A binder for this site on a BolA/IbaG family iron-sulfur metabolism protein faces a mixed surface. Oily and aromatic side chains lie among polar and charged ones, across a helix and its neighboring loops. Covering the oily groups releases water favorably, but burying a polar group without a partner carries a cost.

The binder is a helical minibinder of 89 residues. All structures and outcomes here come from computed predictions, not from measurements of affinity.

Target sequence: MTADELRQMIVDALPGARVEVSGDGDHFEAVVVSERFEGLPLVQRHQAVYAALGDAFSGALHALSLRTLTPAEAEG

Starting binder: SNMTKKEKDEKALADLRNDVGNFIRFMAKMERKKGVKDKNEVAEKVAKELEKLAEPVAKDLAEKHGIDEKYALKAYKEIVKDKLDEVRQ

Folding the sequences together gives this model.
Amino acid sequence: MTADELRQMIVDALPGARVEVSGDGDHFEAVVVSERFEGLPLVQRHQAVYAALGDAFSGALHALSLRTLTPAEAEG
Amino acid sequence: SNMTKKEKDEKALADLRNDVGNFIRFMAKMERKKGVKDKNEVAEKVAKELEKLAEPVAKDLAEKHGIDEKYALKAYKEIVKDKLDEVRQ
């Protein structure tokens, strides 16, 4: 799996999100910016991303470093 | 609102405790889908993810609920420990 493939998977799973993914194929860092996170605590945001990815992200969860932001948080 | 500041703070921590429990149960479901439900393996993976969230969660509680950040950090770590101990059983 490439960073571009993971980015596209997150985008497809969270319509309207802005997603940036970097990584070397074994370890990934993702920043997900979405209005859907408004009013959600951080634990719920992380769970929502993992749930949206579901089976498509099998086997690599431990290799993902995830940041979840609202648009306001991303600009500030 | 019909809630006091103290009641809002207590609810925020109770909601956090519930959220941590839900996250742990979610991770167990994902591991079960892979065919493995090792409680210690789940606990280790979830502990690592939840530890990364400790400082951001404490800051969020301070900013949005006015809870002292140092106290919020301590409360979060205690919640995580309690919930992980329940899963390891």

Each candidate is made from the incumbent, the best design so far, and is compared with it. Mutations are always in the binder.

## Leu53Asp

Leu53, in binder helix 2, rests against target His46. If the binder carried Leu53Asp, would its binding get stronger?

No, it is predicted to weaken sharply, and no reliable bound arrangement emerges. A short, charged side chain probably gives up the nonpolar contact and resists being shielded from water.

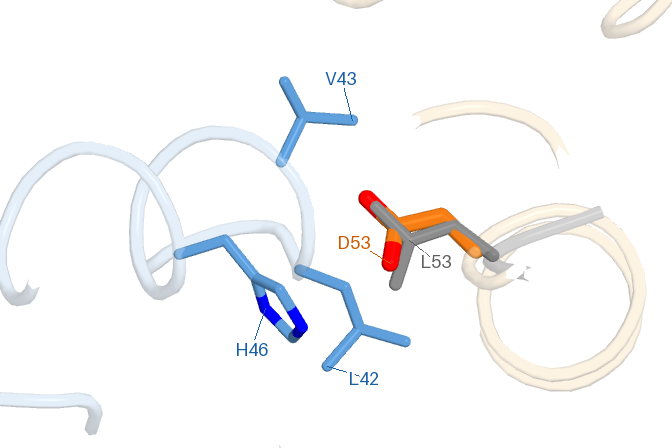
Leu53Asp overlaid on the incumbent's pose, with the old side chain gray, the new one orange, and target Leu42, Val43 and His46 blue. These views use one predicted model apiece and draw its polar contacts as dashes; the description keeps to bonds found in a majority of the models.

## Leu16Met

Leu16, in binder helix 1, only grazes target Val43. Should Leu16Met be considered a gain-of-binding mutation?

No, the prediction is a heavy loss. The candidate cannot be placed on the target with confidence, a result that so marginal a contact does not explain.

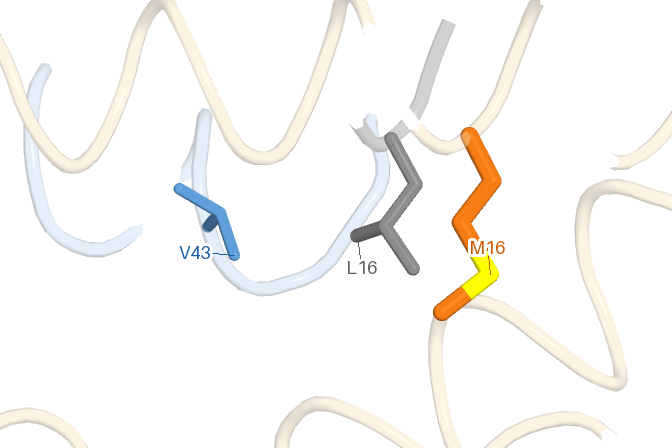
Leu16Met overlaid on the incumbent's pose, beside target Val43.

## Asp19Leu

Asp19, in binder helix 1, lies against target Val43 and Gln44 and hydrogen-bonds to the latter. Is Asp19Leu worth pursuing for binding?

No, it is predicted to bind far worse, with no dependable docking position. Leucine's side chain cannot hydrogen-bond, so the binder likely loses a polar anchor.

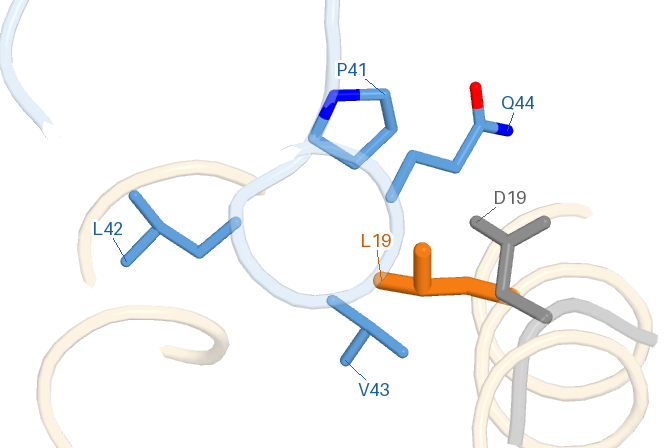
Asp19Leu overlaid on the incumbent's pose, near target Pro41, Leu42, Val43 and Gln44.

## Phe23Thr and Met30Phe

In binder helix 1, Phe23 covers target Val43, Gln47 and Tyr50, with a backbone hydrogen bond to Gln47, while Met30 meets target Leu61. What is the binding outcome of Phe23Thr with Met30Phe?

A large predicted reduction, leaving the complex ill defined. Threonine may be too small to replace the ring, or the new phenylalanine too bulky, and the two effects cannot be separated.

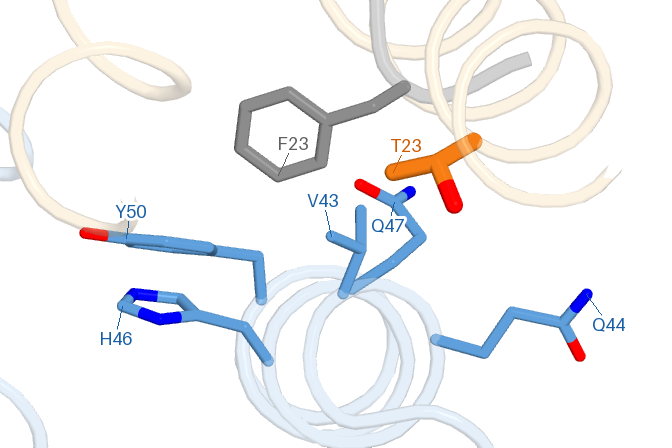
Phe23Thr with target Val43, Gln44, His46, Gln47 and Tyr50.

## Met27Glu

Met27, in binder helix 1, has no lasting contact with the target. Would Met27Glu make binding stronger?

No, predicted binding becomes much weaker, and the binder's placement is uncertain. The position lies near target Tyr50 and Leu61, where a carboxylate would plausibly be stranded in oily surroundings. The starting design remains the incumbent.

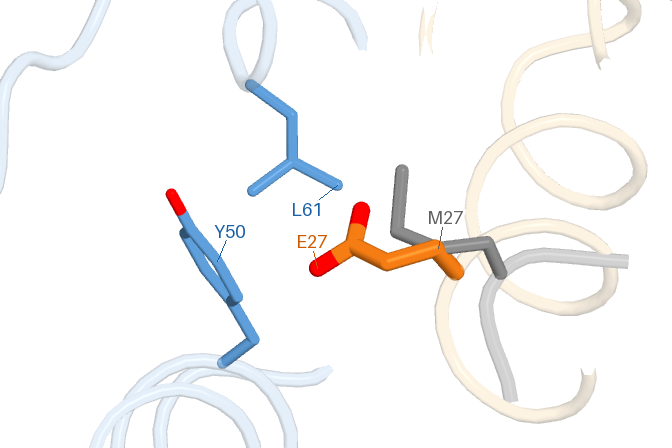
Met27Glu overlaid on the incumbent's pose, near target Tyr50 and Leu61.

## Asp60Glu

Asp60, in binder helix 2, does not consistently reach the target. Does Asp60Glu count as a gain-of-binding mutation?

Yes, it gains predicted binding and becomes the incumbent. Glu60 settles against target Pro41 and Leu42 and hydrogen-bonds to the Leu42 backbone, so one extra methylene apparently supplies the reach. Elsewhere, binder Phe23 picks up target His46, and binder Lys64 loses a salt bridge to target Glu73.

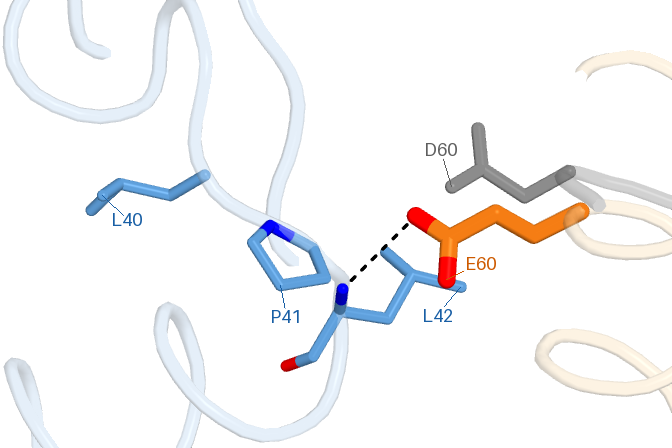
Asp60Glu with target Leu40, Pro41 and Leu42.

## Phe26Leu and Glu49Val

Phe26, in binder helix 1, touches target Gln47, Tyr50 and Ala51, and Glu49, in binder helix 2, hydrogen-bonds to the same tyrosine. Is Phe26Leu with Glu49Val worth pursuing?

Yes, the pair is predicted to bind better, and both are kept. Leu26 retains the ring's partners, while Val49 lies against target Tyr50 and Leu61. Among other shifts, binder Glu31 reaches target Leu61 and binder Lys48 reaches target His62. Aliphatic side chains may fit around the tyrosine more comfortably, though neither mutation can be credited alone.

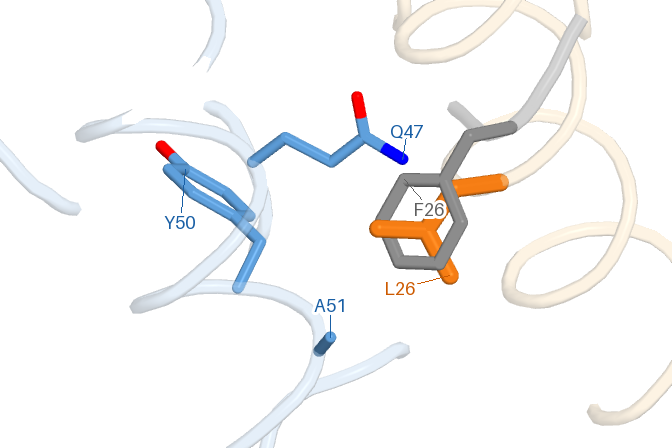
Phe26Leu with target Gln47, Tyr50 and Ala51.

## Lys34Tyr

Lys34, in binder helix 1, leans on target loop residues Ser58 and Gly59. If the binder carried Lys34Tyr, would it bind more strongly?

No, predicted binding stays about the same, so the incumbent stands. Tyr34 contacts only Ser58, suggesting that this loop offers a ring little to cover.

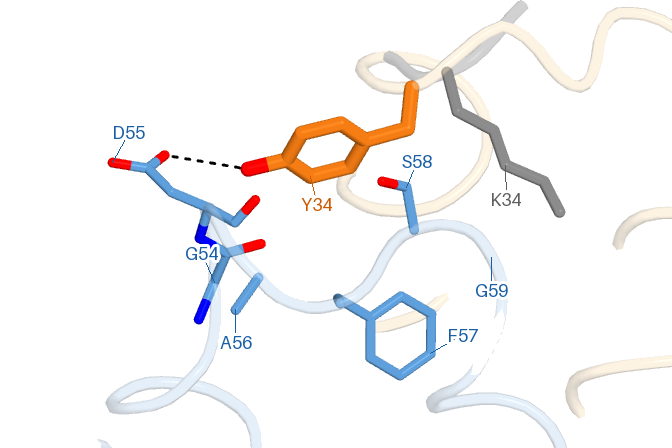
Lys34Tyr beside target residues Gly54 through Gly59.

## Glu31His and Lys33Arg

In binder helix 1, Glu31 touches target Leu61, and Lys33 lies against target Asp55 in a salt bridge. Should Glu31His with Lys33Arg be considered a gain of binding?

No, the prediction is neutral, and neither is kept. Arg33 preserves the salt bridge, while His31 merely brushes target Leu61 and His62. Binder Lys48 and Lys52 lose their contacts with target His62, perhaps offset by binder Met27 meeting target Tyr50.

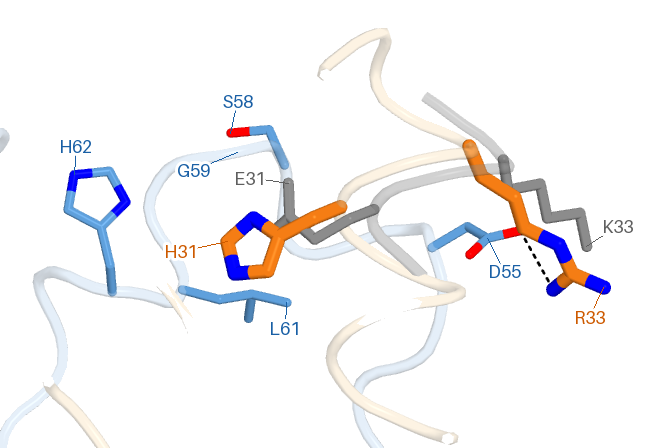
Glu31His and Lys33Arg with target Asp55, Ser58, Gly59, Leu61 and His62.

## Asp19Ile and Glu31Met

Binder Asp19 touches target Val43 and hydrogen-bonds to target Gln44, while binder Glu31 rests on target Leu61. Is Asp19Ile with Glu31Met worth pursuing?

No, it is expected to bind far worse. Ile19 contacts target Pro41 and Val43 but leaves Gln44, and Met31 moves to target Phe57. Either could contribute, but the resemblance to Asp19Leu points toward the missing hydrogen bond.

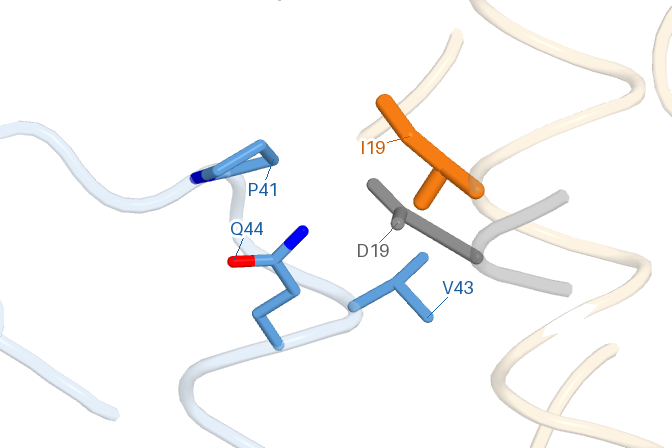
Asp19Ile with target Pro41, Val43 and Gln44.

## Asn22Asp and Lys34Ala

In binder helix 1, Asn22 skims target Gln47, and Lys34 contacts target Ser58 and Gly59. What is the binding outcome of Asn22Asp with Lys34Ala?

A predicted improvement, making this the incumbent. Asp22 still only skims Gln47, and Ala34 keeps Ser58. Binder Met30 gains target Tyr50, and binder Glu31 gains target Gly59. The helix may sit more snugly, but contacts at the mutated positions do not explain the gain.

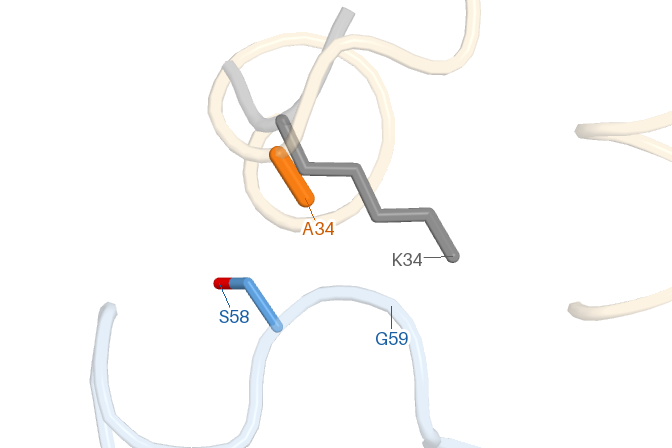
Lys34Ala with target Ser58 and Gly59.

## Met30Arg

Binder Met30 now spans target Tyr50 and Leu61. Would Met30Arg strengthen binding?

No, modelled binding weakens greatly. Arg30 finds no stable partner on the target, and binder Glu31 loses target Gly59. The charged group probably favors water over the hydrophobic patch that methionine covers.

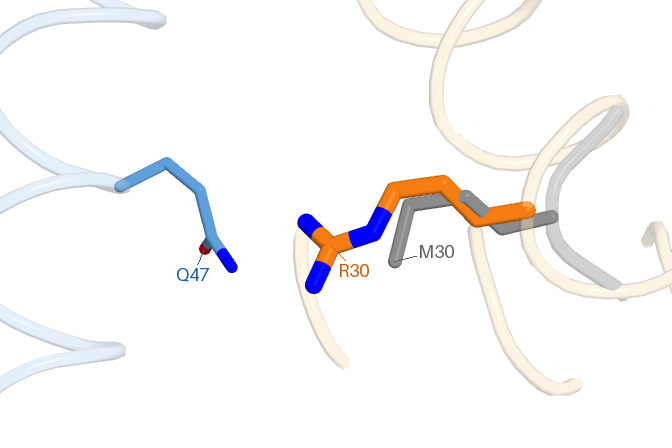
Met30Arg near target Gln47, with the incumbent overlaid on the candidate's pose.

## Leu53His

Binder Leu53 still sits against target His46. Is Leu53His a gain-of-binding mutation?

No, it loses predicted binding. His53 keeps the contact and even adds a hydrogen bond to His46. That bond may not repay the cost of stripping water from a polar ring.

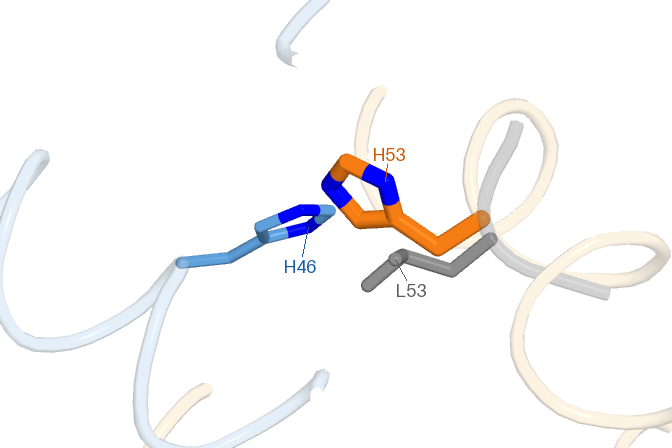
Leu53His with target His46.

## Glu31Asp and Leu53Met

Binder Glu31 touches target Gly59 and Leu61, and binder Leu53 touches target His46. Is Glu31Asp with Leu53Met worth pursuing?

No, it is predicted to bind worse. Met53 stays on His46, but the shorter Asp31 loses its partners and only grazes target His62. Binder Ala34 also leaves target Ser58. The aspartate's reduced reach, the methionine's flexibility, or both could be responsible.

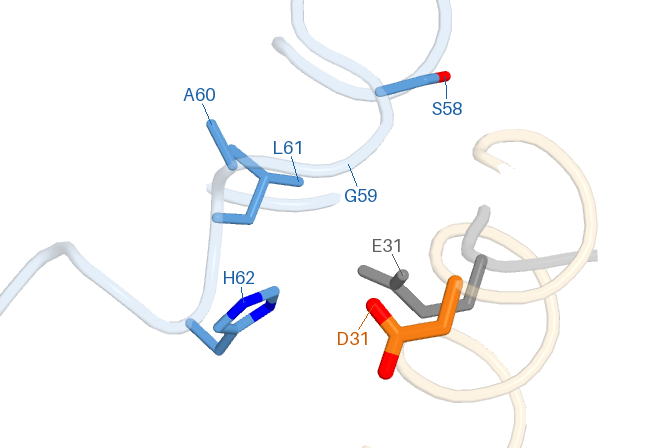
Glu31Asp beside target residues Ser58 through His62.

## Leu16His and Ala34Ser

Binder Leu16 brushes target Val43, and binder Ala34 meets target Ser58. What does Leu16His with Ala34Ser do to binding?

No meaningful shift is predicted, so the incumbent stays. Both new residues keep the old contacts, as might be expected at an interface's edge. The Leu16Met result therefore does not seem to reflect a strict need for leucine.

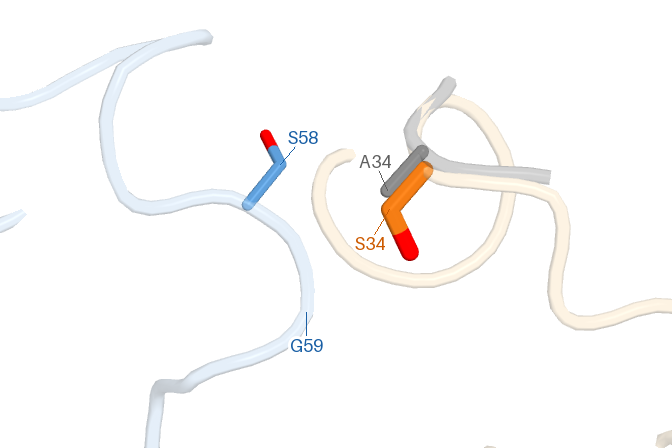
Ala34Ser with target Ser58 and Gly59.

## Met27Leu and Ala34Lys

In the incumbent, Met27 touches target Leu61 and Ala34 touches target Ser58. If the binder carried Met27Leu and Ala34Lys, would binding get stronger?

Yes, it is predicted to strengthen, and both are kept. Leu27 contacts target Tyr50 as well as Leu61, and the restored Lys34 hydrogen-bonds to the backbone of target Gly59. Binder Val49 and Lys52 also close against target His62. Better hydrophobic fit and the new bond may both help, in unknown shares.

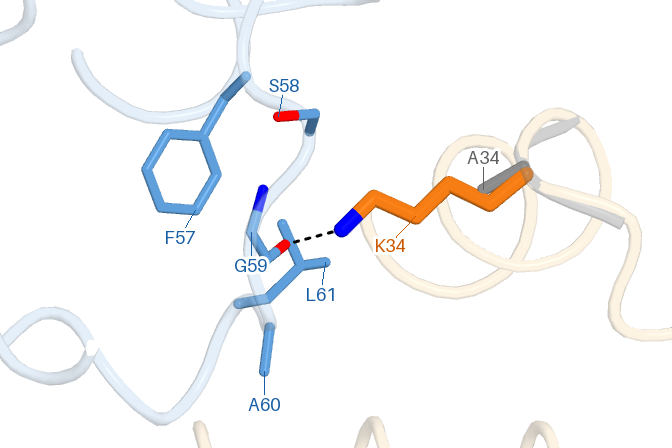
Ala34Lys beside target residues Phe57 through Leu61.

## Lys33His and Lys52Ser

Binder Lys33 forms a salt bridge with target Asp55. Lys52, in binder helix 2, lies along target His62 and hydrogen-bonds to its backbone and to target Ser65. Should Lys33His with Lys52Ser be considered a gain of binding?

No, computed binding falls. Neither replacement holds a steady target contact, and binder Lys48 and Val49 lose target His62. The replacements likely lack lysine's reach and charge, though the loss cannot be assigned to either alone.

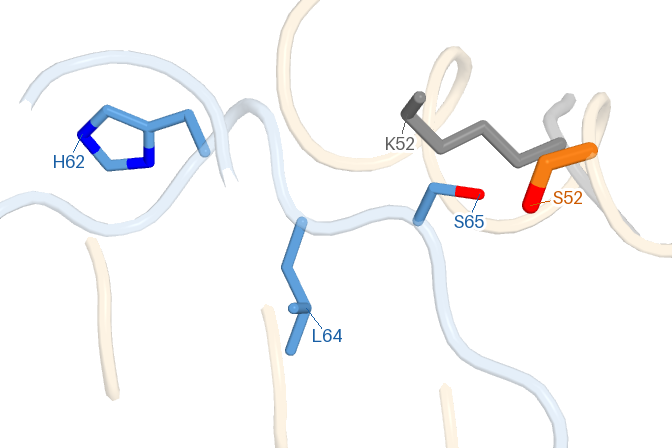
Lys52Ser with target His62, Leu64 and Ser65.

## The resulting design

The best design overall is the candidate made with Met27Leu and Ala34Lys. It differs from the start by Asn22Asp, Phe26Leu, Met27Leu, Glu49Val and Asp60Glu, with position 34 back to lysine. Its predicted binding is far better than the starting design's, and its interface is modelled with confidence.

Final binder: SNMTKKEKDEKALADLRNDVGDFIRLLAKMERKKGVKDKNEVAEKVAKVLEKLAEPVAKELAEKHGIDEKYALKAYKEIVKDKLDEVRQ

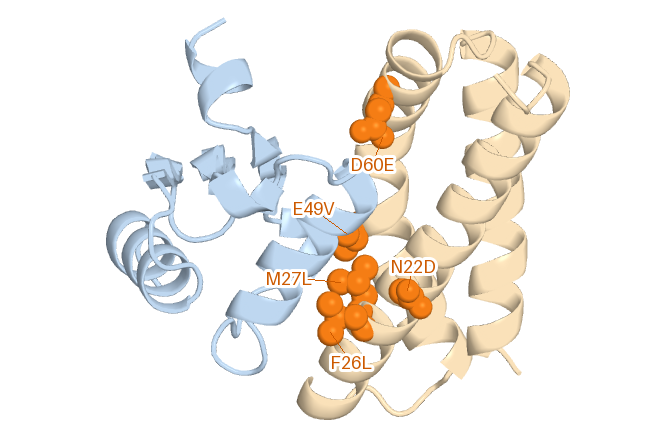
The final complex, with the target pale blue, the binder pale orange, and side chains that differ from the start as orange spheres.

## What this target wants

The predictions favor a hydrophobic center around target Tyr50 and Leu61, supplied by binder Phe23, Leu26, Leu27, Met30 and Val49, with binder Leu53 against target His46. Several of these residues are varied only in pairs, so the evidence supports the group more firmly than each member.

Around that center, they favor polar side chains that reach a definite partner. Binder Asp19 bonds to target Gln44, and binder Glu60 to the backbone of target Leu42. Binder Lys33, Lys34 and Lys52 engage target Asp55, Gly59 and His62, respectively. Arginine appears acceptable at binder position 33, and position 34 tolerates varied side chains.

The predictions disfavor introducing charge at binder positions 27, 30 and 53, making position 19 oily, and shortening the lysines at 33 and 52 together. They also caution against methionine at 16, and against trading Leu53 for a polar residue, even one that adds a hydrogen bond.